Side-chain swaps in an antibody Fv against a Hymenobacter KTSC domain-containing protein

Target sequence: MPYSLQTFQSIPFEQQVTVVWNEGKYIATRYEEEDTVGLYHMDGGFFVELYYDSYQNKMVERTNSFSDPEGLEDYTPYVKLNDLM

Starting Fv: VH: EVQLQESGPSLVKPSQTLSLTCSVTGDSISYYNWSWIRKFPGNKLEYMGYILDDFLTDYHPSLKSRISITRDTSKNQYYLQLNSVTTEDTATYYCARRYFDYWGQGTSVTVSS VL: DIVLTQSPATLSVTPGDSVSLSCRASQSVSTLVHWYQQKSHESPRLLIKYASELESGIPSRFSGSGSGTDFTLSINSVETEDFGMYFCQQDYLGEITFGGGTKLEIK

The predicted pose of the binder on its target:
């Protein structure tokens, strides 16, 4: 069964990272000052960002999950919206 | 159906670079983490690293100084380069999607003079 | 590094027997253990993910359990096609390691 956004947000961070890597569909990368951020689309109809710390051997330091399309605004230059729908 | 196929030389001399190709059909490599794993004689499996983006890769710490994983999305292929090989790099090499729902058939590589 | 220790190294059984294979982690990995089967001259095949979730297309005689450090793969009524190597794997916090494997062989 695919995770819903609510169920995904209720599981521990460590499990969130693994679930995203094993079940998510990578969409795009964006860059912030010291972080690389990967955007994934989940089968349950929501999005997850994985924040990779460049200084710490590319370890995931946090996640951000959302279903609202406003969360995609930072990716519009890099991503065809048809691929996200 | 997603399929992965490894290709490359079966014999490499010590100190040379091992270069392998993974050809993917049935899906785009742009969408997932793509990994290399190897199995040594004696059945020990070792995760080597992955590529997600041309600039987002991760490598096993013991290999970090001599490994490179790259991709060509137009060919739907990704690649392994392992520099300065020794006989201890003799193994069967697999490409795999994510961690690890689809695997290639594996390609046997021997490092010998 | 998180070390996964599988036991026994070899398990000899007769078809129809039920068996359990052990995987123990050197530290807690929550439920983030996955199980693979590898038959001779074949690629590994994913059987169980997240300790207990059966992968689509895998026979229901396979099951998994455990959390923290102790994990078990069970095969109820082994069939002749089940003989081969079995590996556990963890991916806690992005560290990926495999167990040393258990060989399931005919008695």
């Amino acid at each position: 069964m695919p995770y819903s956004l609510q169920t995904f947000q209720s599981i521990p961070f460590e499990q969130q990272v693994t679930v995203v890597w094993n079940e998510g569909k990578y969409i795009a990368t964006r860059y912030e000052e010291e972080d690389t951020v990967g955007l994934y689309h989940m089968d349950g109809g929501f999005f997850v960002e994985l924040y990779y710390d460049s200084y710490q051997n590319k370890m995931v330091e946090r996640t951000n999950s959302f279903s609202d399309p406003e969360g995609l605004e930072d990716y519009t230059p890099y991503v065809k919206l048809n691929d996200l729908m | 159906e997603v399929q992965l196929q490894e290709s490359g030389p079966s014999l490499v001399k010590p100190s040379q670079t091992l270069s392998l190709t993974c050809s993917v059909t049935g899906d785009s490599i742009s969408y997932y983490n793509w990994s290399w794993i190897r199995k040594f004689p004696g059945n020990k499996l070792e995760y080597m690293g992955y590529i997600l983006d041309d600039f987002l890769t991760d490598y096993h710490p013991s290999l970090k100084s001599r490994i490179s994983i790259t991709r060509d999305t137009s060919k739907n292929q990704y690649y392994l380069q392992l520099n300065s090989v020794t006989t201890e790099d003799t193994a069967t090499y697999y490409c795999a999607r994510r961690y690890f729902d689809y695997w290639g058939q594996g390609t046997s590589v021997t490092v010998s003079s | 590094d998180i070390v996964l220790t599988q036991s026994p190294a070899t398990l000899s059984v007769t078809p129809g027997d039920s068996v359990s294979l052990s995987c123990r982690a050197s530290q807690s990995v929550s439920t983030l253990v996955h199980w693979y089967q590898q038959k001779s001259h074949e690629s590994p095949r994913l059987l169980i993910k997240y300790a207990s979730e059966l992968e689509s297309g895998i026979p229901s005689r396979f099951s998994g359990s455990g959390s923290g450090t102790d994990f078990t793969l069970s095969i109820n009524s082994v069939e002749t096609e089940d003989f081969g190597m079995y590996f556990c794997q963890q991916d806690y916090l992005g560290e990926i390691t495999f167990g040393g494997g258990t060989k399931l062989e005919i008695k």

The site comprised a helical stretch from Glu14 to Glu23, strand residues Lys25, Tyr26, Tyr40 and Tyr52, and nearby loops. Heavy- and light-chain residues carry H: and L:, target residues have no prefix, and numbering is sequential along each chain. All structures and changes in binding were computed, not measured. Each variant was built on the incumbent, the best design so far, and compared with it.

Variant 1. With methionine in place of L:Gly94, the incumbent was predicted to be outperformed. Glycine had only grazed Trp21, whereas methionine packed against Val17 and Trp21, probably covering exposed hydrophobic surface. H:Asn33 and H:Tyr50 also engaged Trp21, while H:Tyr99 left it. This became the incumbent.

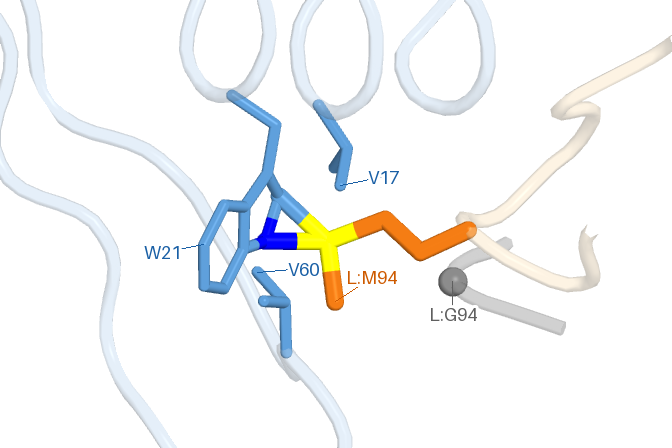
Methionine in place of L:Gly94 near Val17, Trp21 and Val60, with the old side chain gray, the new orange and the target blue. Only one of the repeated predictions is pictured each time, with dashes for its possible hydrogen bonds; the discussion ignores those that don't recur across predictions.

Variant 2. Under aspartate in place of both H:Tyr31 and H:Leu52, and threonine in place of L:Ser30, predicted affinity fell steeply. No reliable complex emerged. H:Tyr31 had rested on Lys25, H:Leu52 on Trp21, Tyr26 and Tyr40, and L:Ser30 had hydrogen-bonded to Gln15. Charge against that aromatic cluster was a plausible cost, though not isolated.

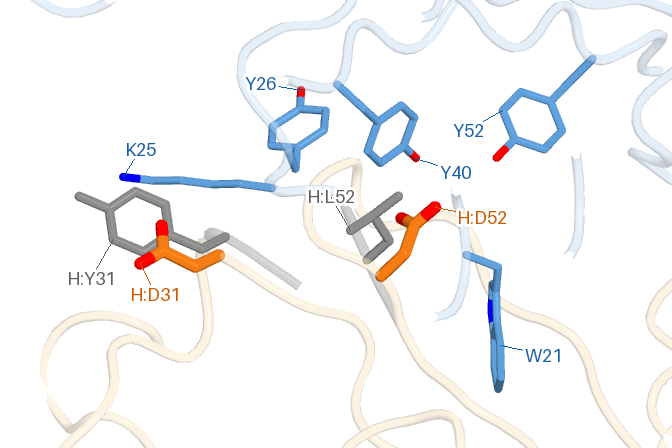
Aspartate in place of H:Tyr31 and H:Leu52, with Trp21, Lys25, Tyr26 and Tyr40.

Variant 3. With proline in place of H:Asn33 and glycine in place of L:Met94, modelled recognition was much poorer. Both positions now scarcely reached Trp21. The asparagine's hydrogen bond to its backbone disappeared, as did the methionine's packing on Val17, suggesting that this hydrophobic patch needed cover.

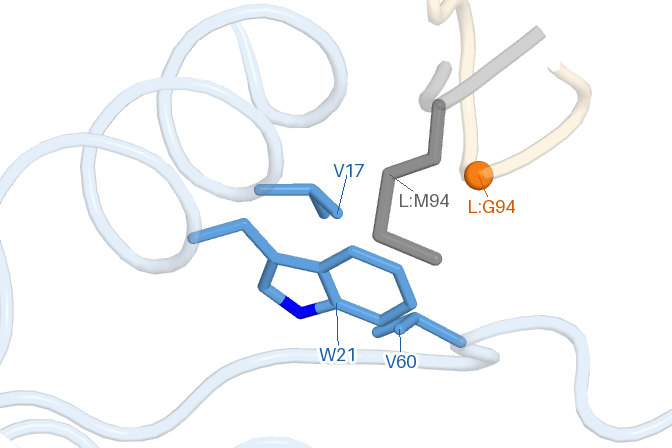
Glycine in place of L:Met94, with Val17, Trp21 and Val60.

Variant 4. Our calculations indicated that isoleucine in place of H:Arg98 disfavored complex formation. Arginine had hydrogen-bonded to the backbone of Asn22 and Glu23. Isoleucine packed on Trp21 and Asn22 but could not donate those bonds, apparently a poor trade in this background.

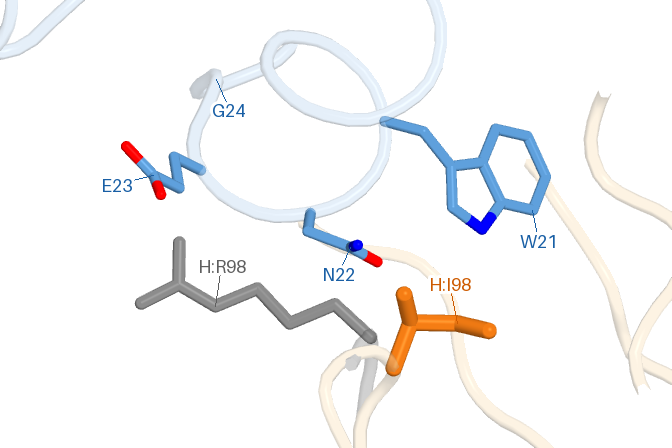
Isoleucine in place of H:Arg98, with Trp21, Asn22, Glu23 and Gly24.

Variant 5. When glutamate in place of H:Tyr50, aspartate in place of H:Phe55 and arginine in place of L:Tyr50 were introduced, predicted binding was greatly weakened. The complex could not be placed with confidence. Charges had replaced rings covering Trp21 (H:Tyr50) and Val19 and Glu23 (L:Tyr50), which may have cost essential packing. H:Phe55 had bonded to Lys58 through its backbone.

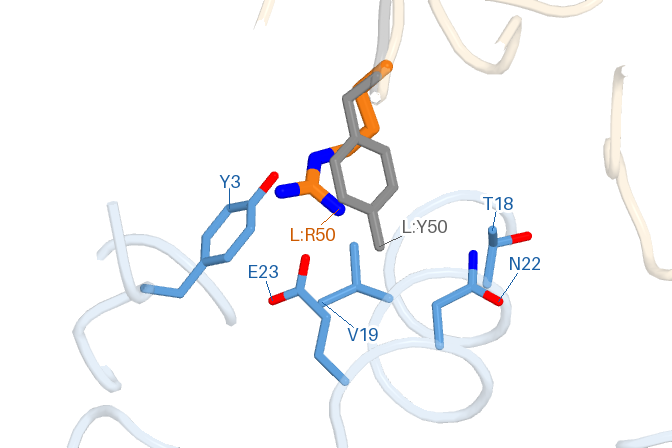
Arginine in place of L:Tyr50, overlaid on the incumbent's pose, with Val19, Asn22 and Glu23.

Variant 6. Putting lysine in place of H:Tyr31 and tyrosine in place of H:Asn33 sharply lowered predicted affinity. No dependable binding geometry remained. H:Tyr31 had lain against Lys25, where a lysine might be repelled, and H:Asn33 had held Trp21. The paired swaps left the cause unresolved.

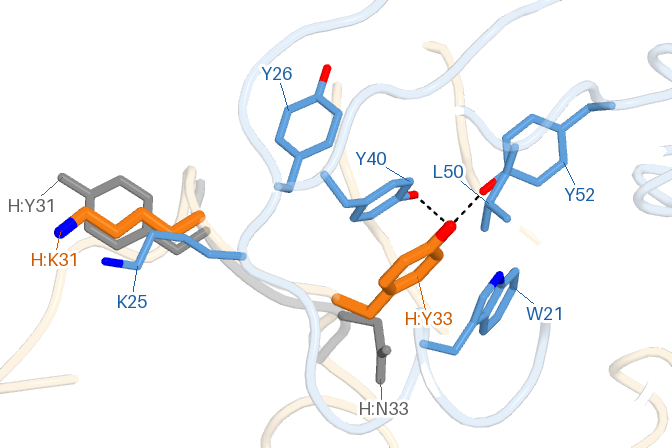
Lysine in place of H:Tyr31 and tyrosine in place of H:Asn33, with Trp21, Lys25, Tyr26 and Tyr40.

Variant 7. Given glycine in place of H:Tyr99, serine in place of L:Thr31 and arginine in place of L:Glu95, the Fv was predicted to surpass the incumbent. The tyrosine's grip on Asn22 and Glu23 went, but L:Lys49 formed a salt bridge with Glu23 and H:Arg98 packed on Trp21. Removing the ring perhaps gave these neighbors room, although the light-chain swaps, without steady target contacts, might also have contributed. All three were carried forward.

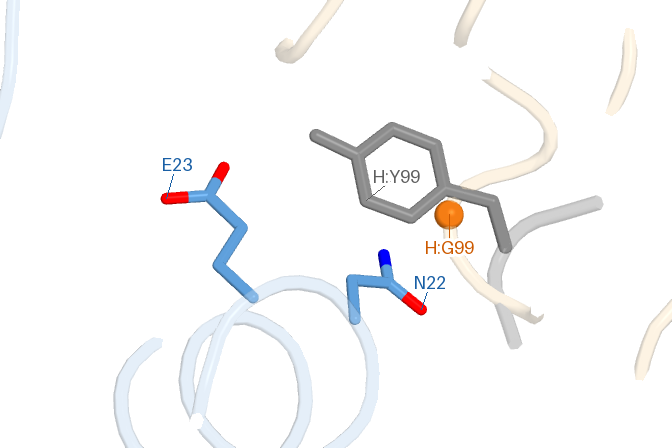
Glycine in place of H:Tyr99, with Asn22 and Glu23.

Variant 8. Under leucine in place of H:Tyr32 and proline in place of H:Arg98, computed affinity moved downward. Leucine lost the tyrosine's packing on Gly24 and Lys25. Proline still touched Asn22, but without the arginine's hydrogen bond or Trp21 contact. The L:Lys49 salt bridge also broke, and new light-chain contacts with Phe13 and Glu14 apparently did not compensate.

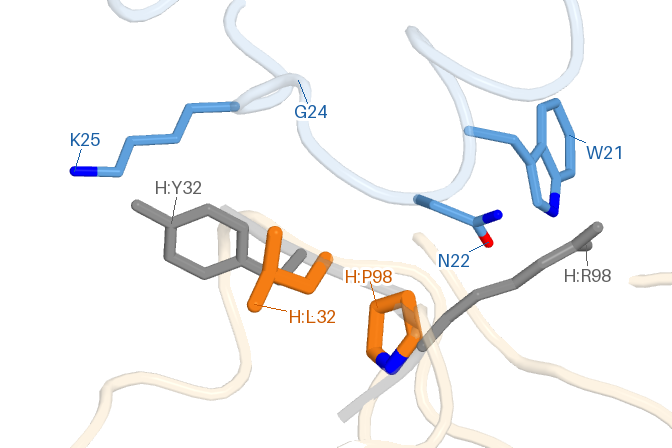
Leucine in place of H:Tyr32 and proline in place of H:Arg98, with Trp21, Asn22, Gly24 and Lys25.

Variant 9. With tryptophan in place of H:Tyr50, serine in place of L:Tyr50 and lysine in place of L:Leu93, predicted recognition was far poorer. Tryptophan gained packing on Trp21. However, serine lost the ring's contact with Val19 and hydrogen bond to Glu23, and lysine lost the leucine's contact with Glu14. Uncovering that helix face probably outweighed the gain.

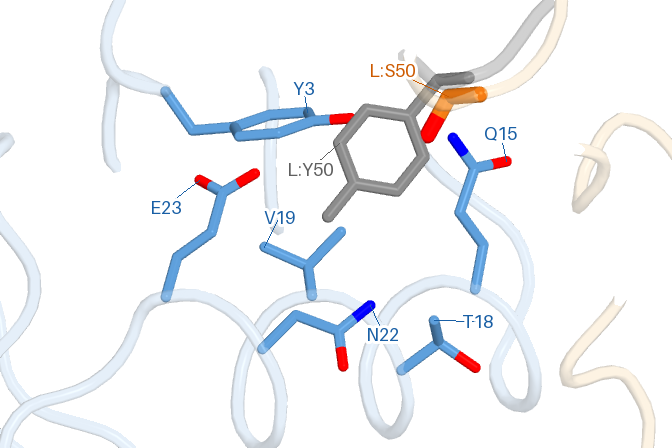
Serine in place of L:Tyr50, with Val19, Asn22 and Glu23.

Variant 10. Calculations indicated that aspartate in place of H:Ser30, serine in place of H:Gly99 and proline in place of L:Leu32 strongly disfavored the complex. The pose shifted. Aspartate remained peripheral and serine met Asn22, but proline lost the leucine's packing on Gln15 and Thr18. L:Asp91 also lost its backbone bond to Thr18, suggesting a loosened hold on the helix.

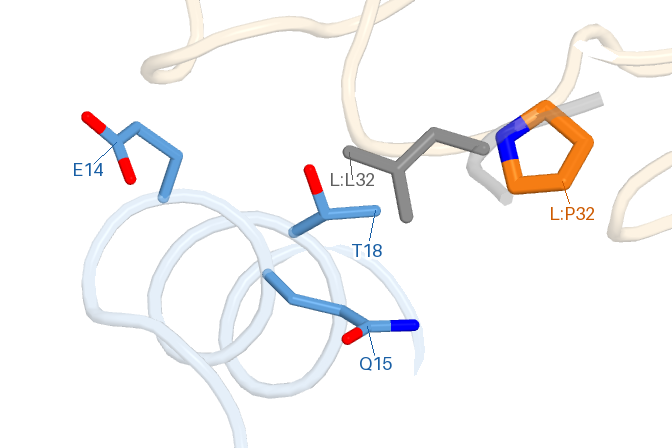
Proline in place of L:Leu32, with Glu14, Gln15 and Thr18.

Variant 11. When tyrosine in place of H:Gly99, glutamine in place of L:Leu32 and isoleucine in place of L:Tyr92 were introduced, modelled binding deteriorated severely. No trustworthy pose was found. Tyrosine at H:99 had been accommodated earlier, so suspicion fell on replacing the residues that had packed on Gln15 and Thr18 (L:Leu32) and Glu14 (L:Tyr92).

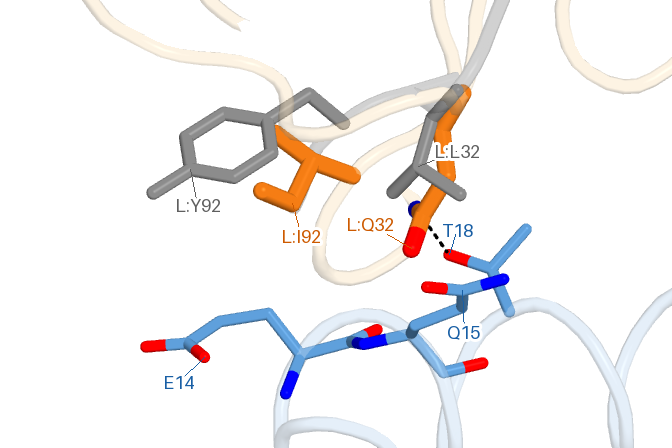
Glutamine in place of L:Leu32 and isoleucine in place of L:Tyr92, with Glu14, Gln15 and Thr18.

Variant 12. With threonine in place of H:Asp53 and of L:His34, predicted affinity held. At H:53, packing on Tyr26 replaced a hydrogen bond to it, seemingly an even exchange. L:His34 had only brushed Asn22 and had little to lose. The incumbent stayed.

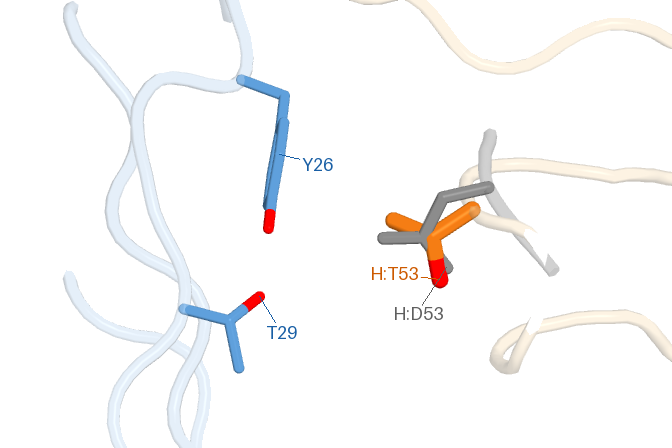
Threonine in place of H:Asp53, with Tyr26 and Thr29.

Variant 13. With tyrosine in place of H:Thr57, isoleucine in place of H:Arg98 and asparagine in place of L:Leu93, the incumbent was predicted to be outdone. H:57 kept its backbone bond to Lys58, and L:93 moved from Glu14 to Met59. Isoleucine packed on Trp21 and Asn22, while L:Tyr50 gained a hydrogen bond to Asn22 and L:Ile96 reached Trp21. Unlike in variant 4, the arginine here had no backbone bonds to the target to lose, which may have made it easier to replace. All three swaps were kept, without individual credit.

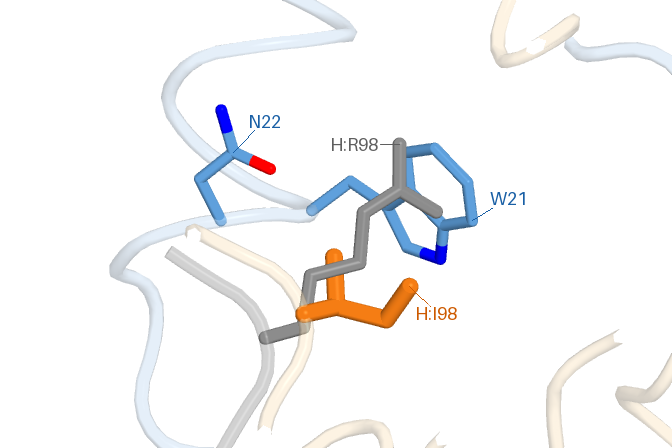
Isoleucine in place of H:Arg98, with Trp21 and Asn22.

Variant 14. Under tyrosine in place of H:Phe55, computed affinity hardly moved. Phenylalanine had just skimmed the target's Tyr31 and Lys58. Tyrosine gained a backbone hydrogen bond to Lys58 as H:Tyr57 lost its own, so the changes probably cancelled. The swap was not kept.

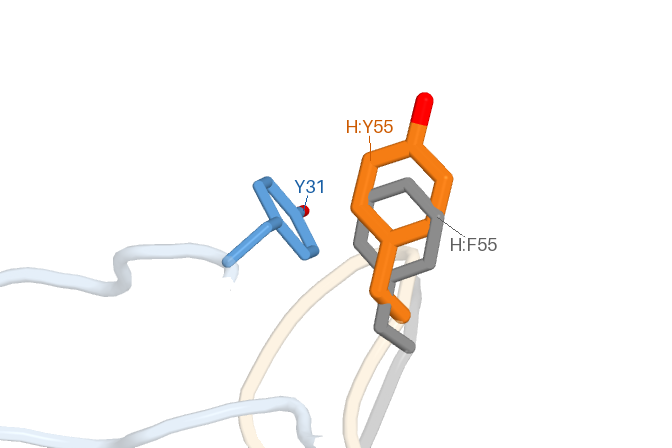
Tyrosine in place of H:Phe55, with the target's Tyr31.

Variant 15. In the variant with glutamine in place of L:Asp91, predicted recognition was intact. Glutamine preserved the hydrogen bonds to Thr18 and Asn22, suggesting that the negative charge was dispensable. It added packing on Trp21, while L:Tyr50 lost packing on Glu23. The incumbent remained.

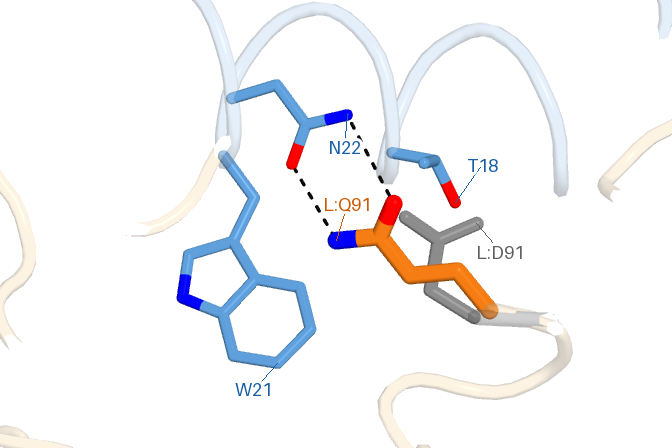
Glutamine in place of L:Asp91, with Thr18, Trp21 and Asn22.

Variant 16. Our calculations indicated that tyrosine in place of H:Asn33, with glycine in place of H:Asp101, favored complex formation. Tyrosine gave up the bond to the Trp21 backbone but packed on Trp21 and Tyr40 and hydrogen-bonded to Tyr40 and Tyr52. A ring with a hydroxyl plausibly suited this aromatic cluster, so the result of variant 6 may have reflected its lysine or its background. H:101 had no steady target contact either way, and its share was unknown. Both swaps were carried forward.

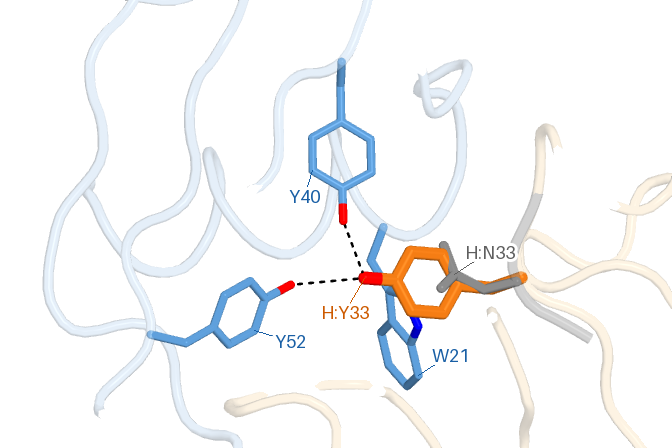
Tyrosine in place of H:Asn33, with Trp21, Tyr40 and Tyr52.

Variant 17. When asparagine in place of H:Tyr50, aspartate in place of H:Leu52 and glutamate in place of H:Gly99 were introduced, predicted binding was drastically weakened. No credible complex formed. The original residues had covered Trp21, packed on Tyr26 and made a backbone bond to Asn22, respectively. Lost nonpolar packing and added negative charge near Glu23 were both possible causes.

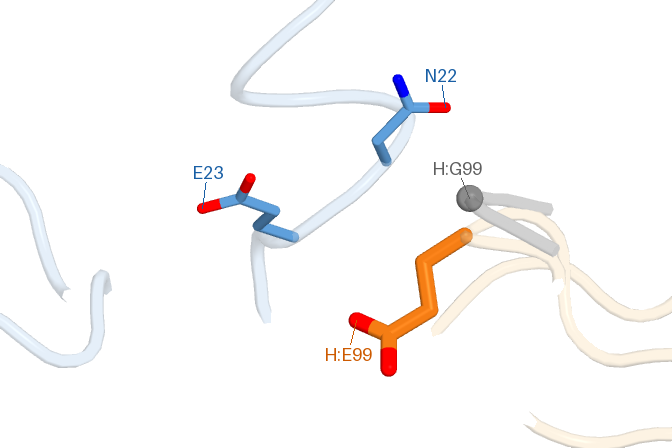
Glutamate in place of H:Gly99, with Asn22 and Glu23.

The best design was variant 16, which combined the swaps of variants 1, 7, 13 and 16. It was predicted to bind far better than the starting Fv, with a confidently modelled interface.

Final Fv: VH: EVQLQESGPSLVKPSQTLSLTCSVTGDSISYYYWSWIRKFPGNKLEYMGYILDDFLYDYHPSLKSRISITRDTSKNQYYLQLNSVTTEDTATYYCARIGFGYWGQGTSVTVSS VL: DIVLTQSPATLSVTPGDSVSLSCRASQSVSSLVHWYQQKSHESPRLLIKYASELESGIPSRFSGSGSGTDFTLSINSVETEDFGMYFCQQDYNMRITFGGGTKLEIK

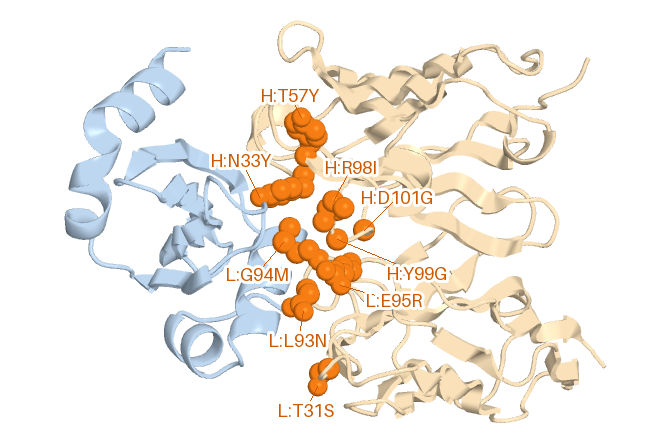
The whole final complex, target pale blue and binder pale orange, with side chains that differ from the start as orange spheres.

The predictions favored enclosing Trp21 with hydrophobic and aromatic side chains: L:Met94, L:Ile96, H:Ile98, H:Tyr50 and H:Tyr33, whose hydroxyl could also bond to Tyr40 and Tyr52. Only the methionine's benefit was isolated, and isoleucine at H:98 depended on context. Along the helix, they favored L:Leu32 on Gln15 and Thr18, L:Tyr92 on Glu14, and L:Tyr50 on Val19, with polar partners for Asn22 and Glu23 from that tyrosine, L:Lys49 and aspartate or glutamine at L:91. Glycine at H:99 appeared to leave room for those partners. From Gly24 to Tyr26, the favored design kept rings at H:31 and H:32 and leucine at H:52, while H:53 and H:55 tolerated modest changes.

The predictions argued against charge at H:31, H:50 and H:52, removing the L:Tyr50 ring, replacing L:Leu32 with proline or glutamine, and proline at H:33 or H:98. Each of these warnings came from combined swaps, so none established the cost of a single residue.